The binder covered a largely acidic surface of a phage head-tail adapter protein from Bacillota, where strands bearing an aromatic patch were flanked by a short helix and several loops.

Target sequence: MFRNKVIEIWKKGEKKEGSFGQAVEGKPKLIKTIKVNVQPYFSEEALKDYGFTVDCEKVIFMDVEDINIDTHFIVYRGKKYEIKKIIEWNEYQEVLVHHV

Starting sequence of the 94-residue minibinder: MLEKDFFELIKIVKRALPRKSGFFGPDASIFQTKRATVLIFTVKRKRPDGKFTVRRFRIVLNKKTGTFYLPQPSRLNPIDKEIEKVIEKALKKF

Co-folded model of the target and the binder:
Amino acid sequence: MFRNKVIEIWKKGEKKEGSFGQAVEGKPKLIKTIKVNVQPYFSEEALKDYGFTVDCEKVIFMDVEDINIDTHFIVYRGKKYEIKKIIEWNEYQEVLVHHV
Amino acid sequence: MLEKDFFELIKIVKRALPRKSGFFGPDASIFQTKRATVLIFTVKRKRPDGKFTVRRFRIVLNKKTGTFYLPQPSRLNPIDKEIEKVIEKALKKF
């Protein structure tokens, strides 16, 4: 009855100065691997449901986690996904993502 | 609300949706969190142009309080309202 998928939550690397003064990102860090529900979810549906414009292709139903659009990304089935929007409810959250 | 009640709720909603209005489904999935059980109904509607619109509805059961609710705002679209009314009527039985 329950369909659970596995995702990884990653924190982006911090920017550092390289040997030649160029910006270099540090290594991203795996924070958590969790079981979630993943469904197709596109921009048209998000606009109809919530009234905002977002470039997304999936929604992830998960427990509330301390994640941020600017500092985290998702890996699902070996692909990297950018977090586009987080919709928090009291008991869980919906994370809208698009592949990089 | 008990897990067996979710199966009965799905059955009641499926039976109550108007088939002649081009509705298909619902497809239901259940997601467990630490604090809640979330039931996700997916309903497809065939539009006059032959394309399908997917509509998704959430029902949250708070595990601590035993209360349930629809977290998303009530929608102005008459078709969404029709589906919401079917869900809400079915929920009154529990």

All structures and changes in binding described here were computed, and none was measured. Each candidate was made from, and compared with, the best design so far, called the reference. All mutations were in the binder.

The first candidate, K34R, changed a loop lysine whose backbone hydrogen-bonded to target D63. Predicted affinity rose, and the candidate became the reference. Arginine kept that bond, lay against D63 in a salt bridge, and hydrogen-bonded to the backbone of target V64. Its broad guanidinium group probably served the carboxylate and the backbone together more easily than lysine could.

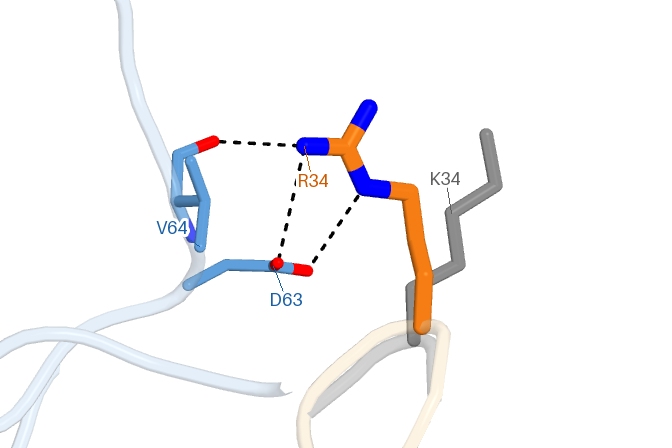
K34R beside target D63 and V64, with the old side chain gray, the new one orange and target residues blue. Here and below, any dashes link polar atoms that lie close in one sampled model; the discussion ignores those that don't recur across predictions.

I30F/Q72F altered a first-strand isoleucine that touched target M1 and F2 and paired with the M1 backbone, along with a loop glutamine grazing target W89. Predicted affinity was essentially unchanged, and the reference stayed. F30 gave up the target's N-terminus, while F72 settled against target Y50, so a loss and a gain may have cancelled.

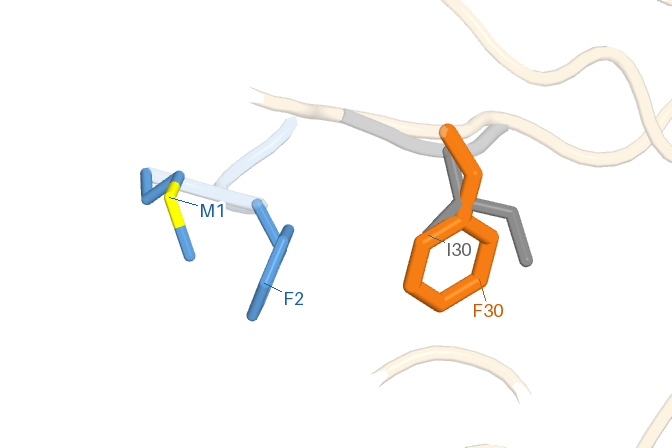
I30F with target M1 and F2.

R56E reversed the charge of a third-strand arginine that formed a salt bridge with target E45 and hydrogen-bonded to Q39 and the P40 backbone. The mutation was expected to hurt severely. Glutamate rested against target Q39 and F61 with none of those polar bonds, and a carboxylate so near E45 was probably repelled.

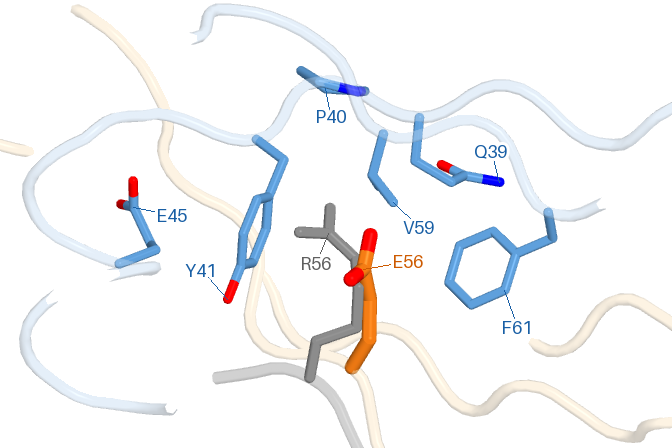
R56E among target Q39, P40, E45 and F61.

In D27E/I30M/R35W/V38A, binder D27 had no lasting contact, I30 held the target's N-terminus, R35 lay against target E91, and second-strand V38 against target Y92. This was expected to be a much weaker binder. E27 remained free and W35 still met E91, but M30 left the N-terminus and A38 fell short of Y92. Lost hydrophobic contact was a plausible cause, though no single mutation could be blamed.

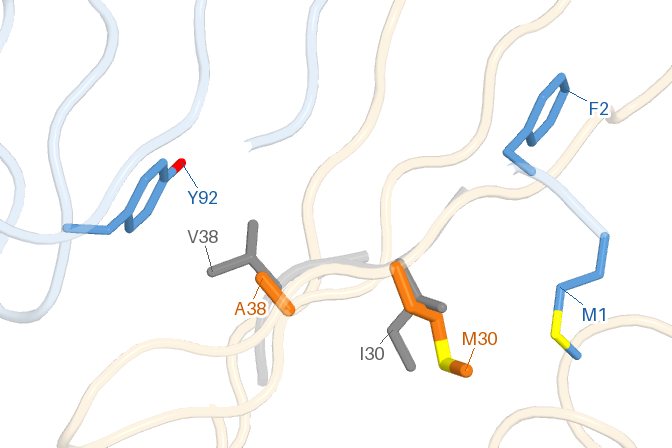
I30M and V38A with target M1, F2 and Y92.

R55N/R56Q removed neighbouring positive charges from the third strand, one lying against target K48 and the other bridging to target E45. Predicted affinity fell. N55 only brushed K48, and Q56 touched target Q39 without the old polar bonds. New hydrogen bonds from binder T42 and the V54 backbone apparently did not make up the loss.

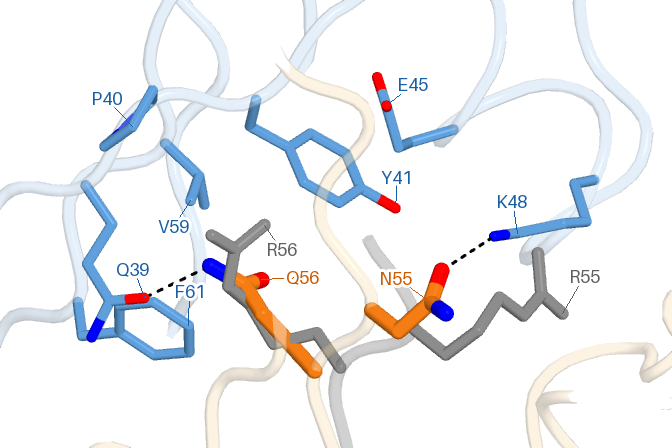
R55N and R56Q near target Q39, E45 and K48.

F31Y added a hydroxyl to a first-strand ring nestled among target N37, F61, M62 and Y92. Predicted affinity dropped steeply. The complex could no longer be modelled with confidence, so the new contacts were unknown. The site may have offered the hydroxyl neither room nor a partner to replace its water.

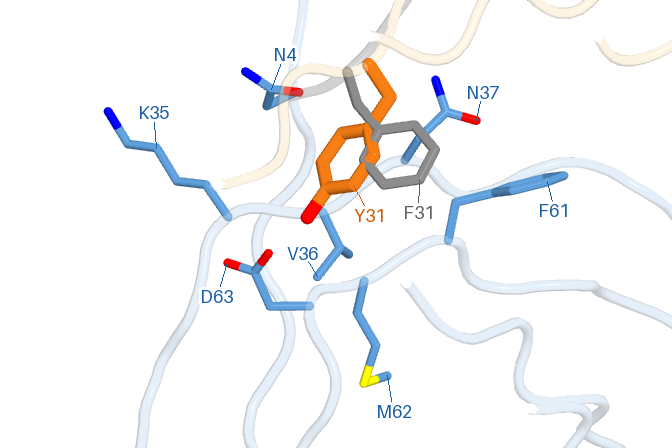
F31Y with target N37, F61 and M62.

Binder I40, on the second strand, rested on target F61, and the next candidate made it I40N. A far weaker binder was expected, and no reliable arrangement of the two chains emerged. An amide of similar size was probably a poor substitute for hydrocarbon against an aromatic ring.

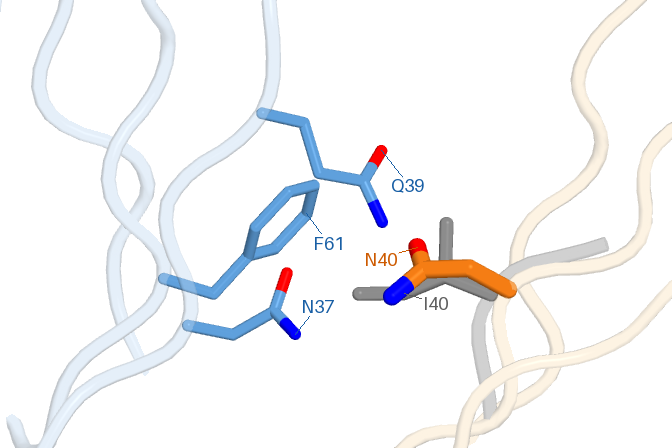
I40N with target N37, Q39 and F61.

A28P/R56K/P73S/R75K changed the binder arginine bridging to target E45, a loop proline lying on target Y50, and residues 28 and 75, which grazed target M1 and D49 respectively. Together they were expected neither to help nor to hurt, and were not kept. K56 retained a hydrogen bond to target Q39 and touched Y41, K75 moved against D49, and P28 and S73 made no lasting contact. The salt bridge from position 56 thus seemed dispensable, at least in this company.

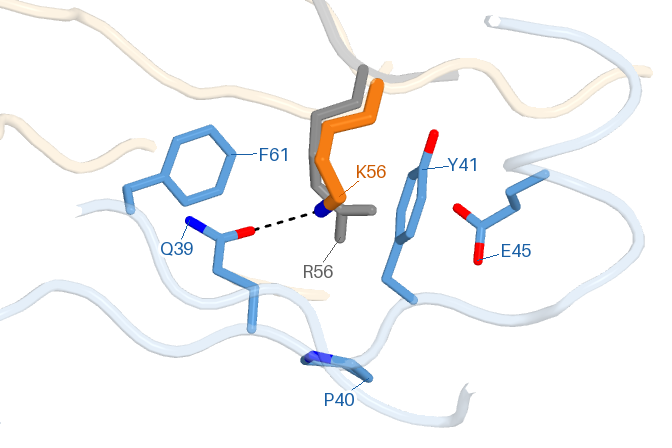
R56K with target Q39, Y41 and E45.

R34Y/V54N replaced the arginine gripping target D63 and V64, and a third-strand valine at the fringe of target E45. The pair was expected to hurt. Y34 kept only the backbone bond to D63, N54 stayed marginal, and binder T33 lost its hydrogen bond to the target E91 backbone. Losing what K34R had added was the likeliest explanation.

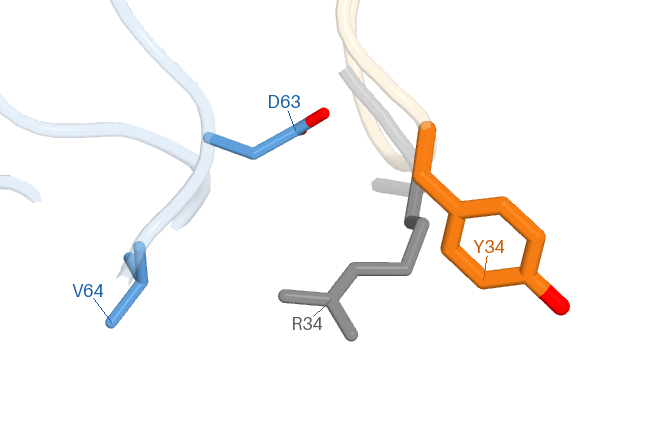
R34Y beside target D63 and V64.

V38I/V54T/R56V/P71R spanned three strands. Binder V38 touched target Y92, V54 grazed E45, R56 bonded to Q39, P40 and E45, and P71 lay on W89 and Y92. The candidate was expected to be a stronger binder and became the reference. R71 kept both aromatic contacts and added a salt bridge to target E91, I38 stayed on Y92, and the T54 backbone hydrogen-bonded to E45. V56 merely skimmed target F61, showing that this position could do without a positive charge. The new salt bridge may have contributed, but the credit belonged to the set.

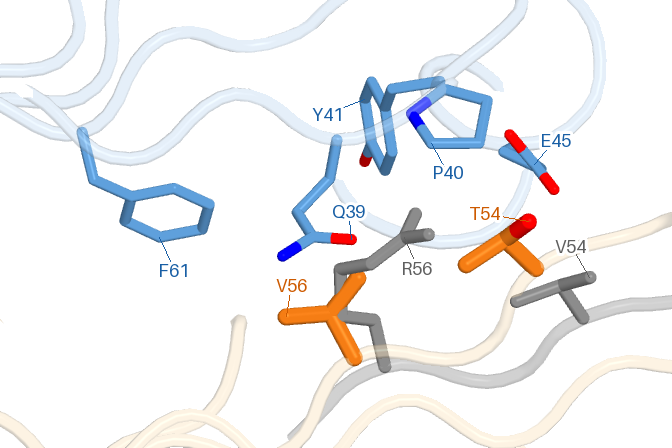
R56V and V54T with target Q39, P40, E45 and F61.

P73L changed the loop proline, which by now lay against target D49 and Y50. Predicted affinity declined. Leucine kept both contacts and reached target W89, but binder R71 lost target Y92 and binder R75 lost a hydrogen bond to the target L47 backbone. The larger side chain may have displaced its neighbours.

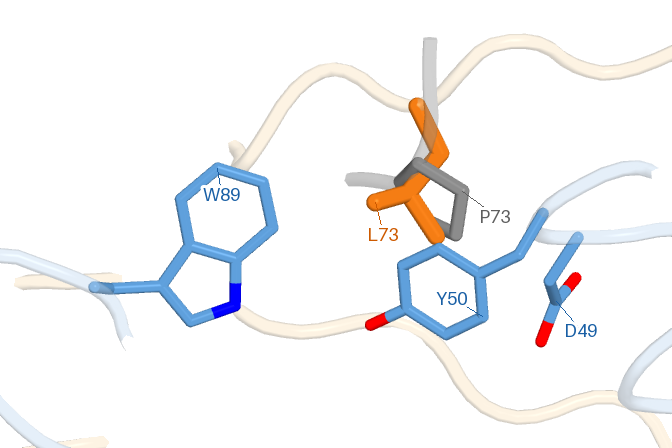
P73L with target D49, Y50 and W89.

P73L/R75G combined that substitution with removal of the loop arginine that bonded to target L47 and touched D49, Y50 and G51. This too was expected to bind more weakly than the reference. G75 made a backbone hydrogen bond with D49, while L73 again reached W89 and binder R71 again left Y92. If leucine was crowding the site, trimming its neighbour did not rescue it.

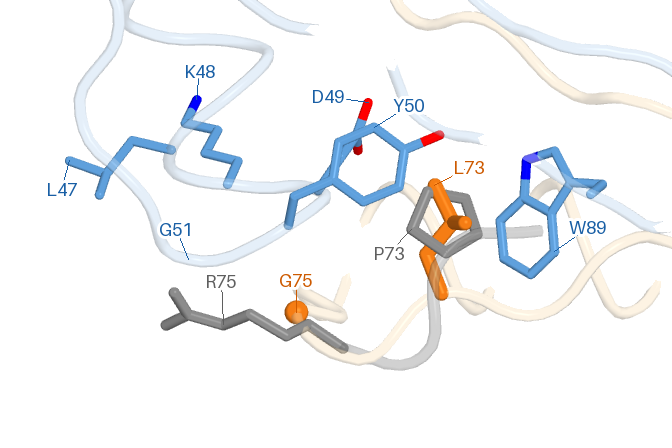
P73L and R75G with target L47, D49, Y50, G51 and W89.

A36L/I40V/R55M/R58A struck the second and third strands. Binder A36 touched target E91, I40 touched N37 and F61, R55 formed a salt bridge with D49, and R58 lay on F61 while bridging to E94. Predicted affinity fell sharply, and the binder's placement became uncertain. Lost charge pairing, thinner cover over F61 and crowding at E91 were all possible causes.

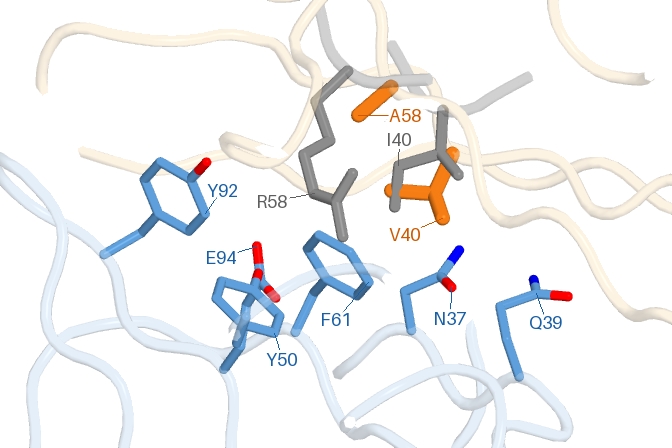
I40V and R58A with target N37, F61 and E94.

T33A/T53Y changed a loop threonine that touched target D63 and bonded to the E91 backbone, and a third-strand threonine just within reach of target E45. Predicted affinity held about level, so the reference stood. A33 lost the hydrogen bond, whereas Y53 lay along target E45 and K48 and hydrogen-bonded to the latter. One change may have paid for the other.

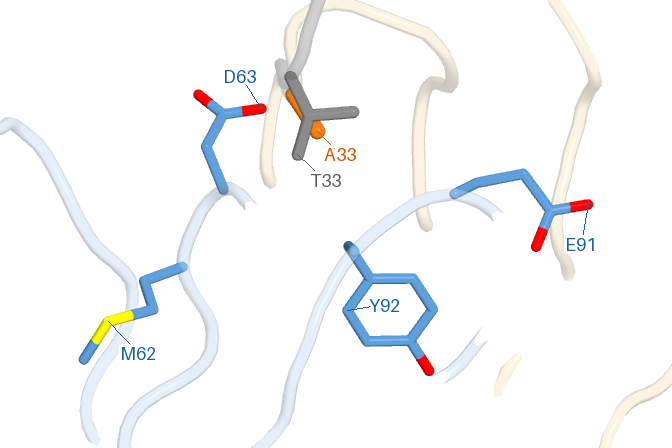
T33A with target D63, E91 and Y92.

I40L/N77Y altered the isoleucine on target N37 and F61 and a loop asparagine in faint contact with target K48. The mutations were expected to help, and both entered the reference. L40 kept the same partners, and Y77 lay against K48, where a ring could suit the long lysine side chain. Elsewhere, binder K44 met target P40, binder R45 formed a salt bridge with target E45, and binder R47 met target F42. Part of the gain may have come from this closer seating, and neither mutation was tested alone.

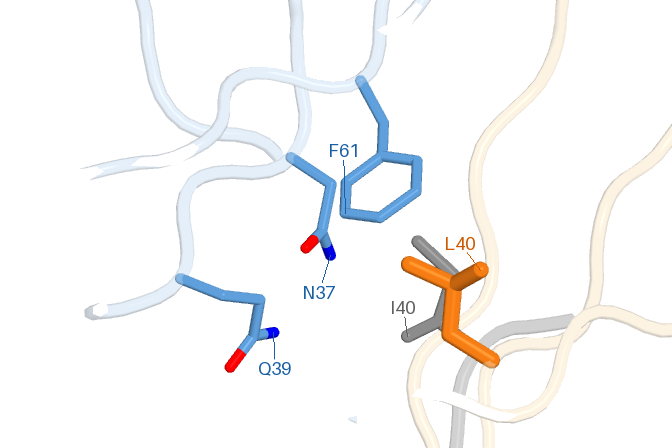
I40L with target N37, Q39 and F61.

In T54I/S74I/L76Q/Y77F, binder T54 had been hydrogen-bonded to the target P40 backbone, loop residues S74 and L76 had grazed target D49 and K48, and Y77 had rested on K48. The result was expected to be a weaker binder. I54 traded the P40 bonds for side-chain contact with target P40, F42 and E45 and a backbone bond to E45, while binder R45 lost its salt bridge. F77 still met K48, I74 stayed peripheral and Q76 came away. Disrupted pairing at P40 was a plausible cause.

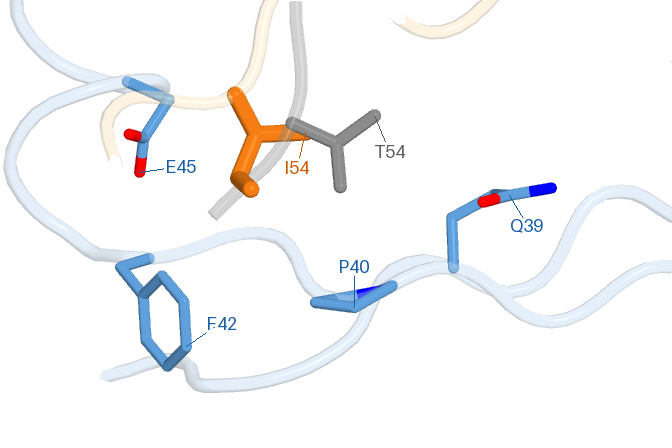
T54I with target Q39, P40, F42 and E45.

T53Y/S74G changed the serine near target D49 and revisited binder T53, which now touched target F42 and E45 and bonded to the F42 backbone. Predicted affinity went down. Y53 hydrogen-bonded to target E44 but left F42, G74 stayed marginal, and binder T54 lost its backbone pairing with target P40. Tyrosine may have been tolerable earlier because T53 then had little contact to lose, although the accompanying mutations also differed.

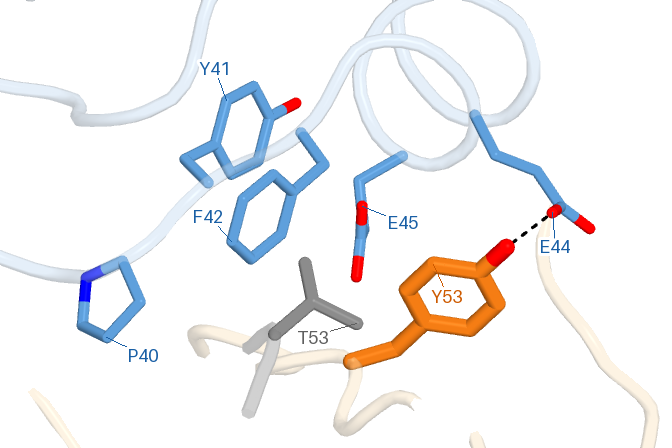
T53Y with target P40, F42, E44 and E45.

The best design overall carried K34R/V38I/I40L/V54T/R56V/P71R/N77Y. Its interface was modelled with confidence, and it was expected to be a far stronger binder than the starting design.

Final sequence: MLEKDFFELIKIVKRALPRKSGFFGPDASIFQTRRATILLFTVKRKRPDGKFTTRVFRIVLNKKTGTFYLRQPSRLYPIDKEIEKVIEKALKKF

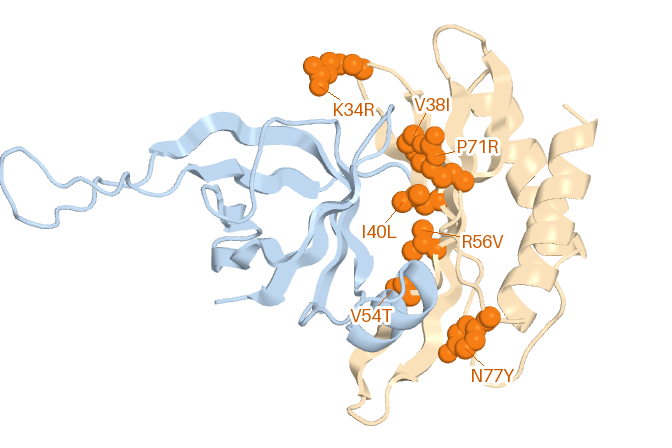
The final complex, with the target pale blue, the binder pale orange and side chains that differ from the start as orange spheres.

The predictions favored a hydrophobic centre over target F61, M62 and Y92, with phenylalanine at binder position 31 and leucine or isoleucine at 40. Branched aliphatic residues at 38 and 30 covered target Y92 and the N-terminus. Around this centre, the best design met the target's acids with arginines: 34 at D63, 71 at E91, 58 at E94, and 55 at E45 and D49. Only the arginine at 34 was shown to help on its own. Along target P40 and F42, the favored design used threonines at binder positions 53 and 54 to hydrogen-bond with the backbone, and it placed tyrosine 77 against target K48.

The clearest things to avoid were polar groups at binder positions 31 and 40, a negative charge at 56, where valine was acceptable, and leucine in place of proline 73. With less certainty, the predictions also disfavored bulky replacements at 53 and 54 once those residues had engaged the target's backbone.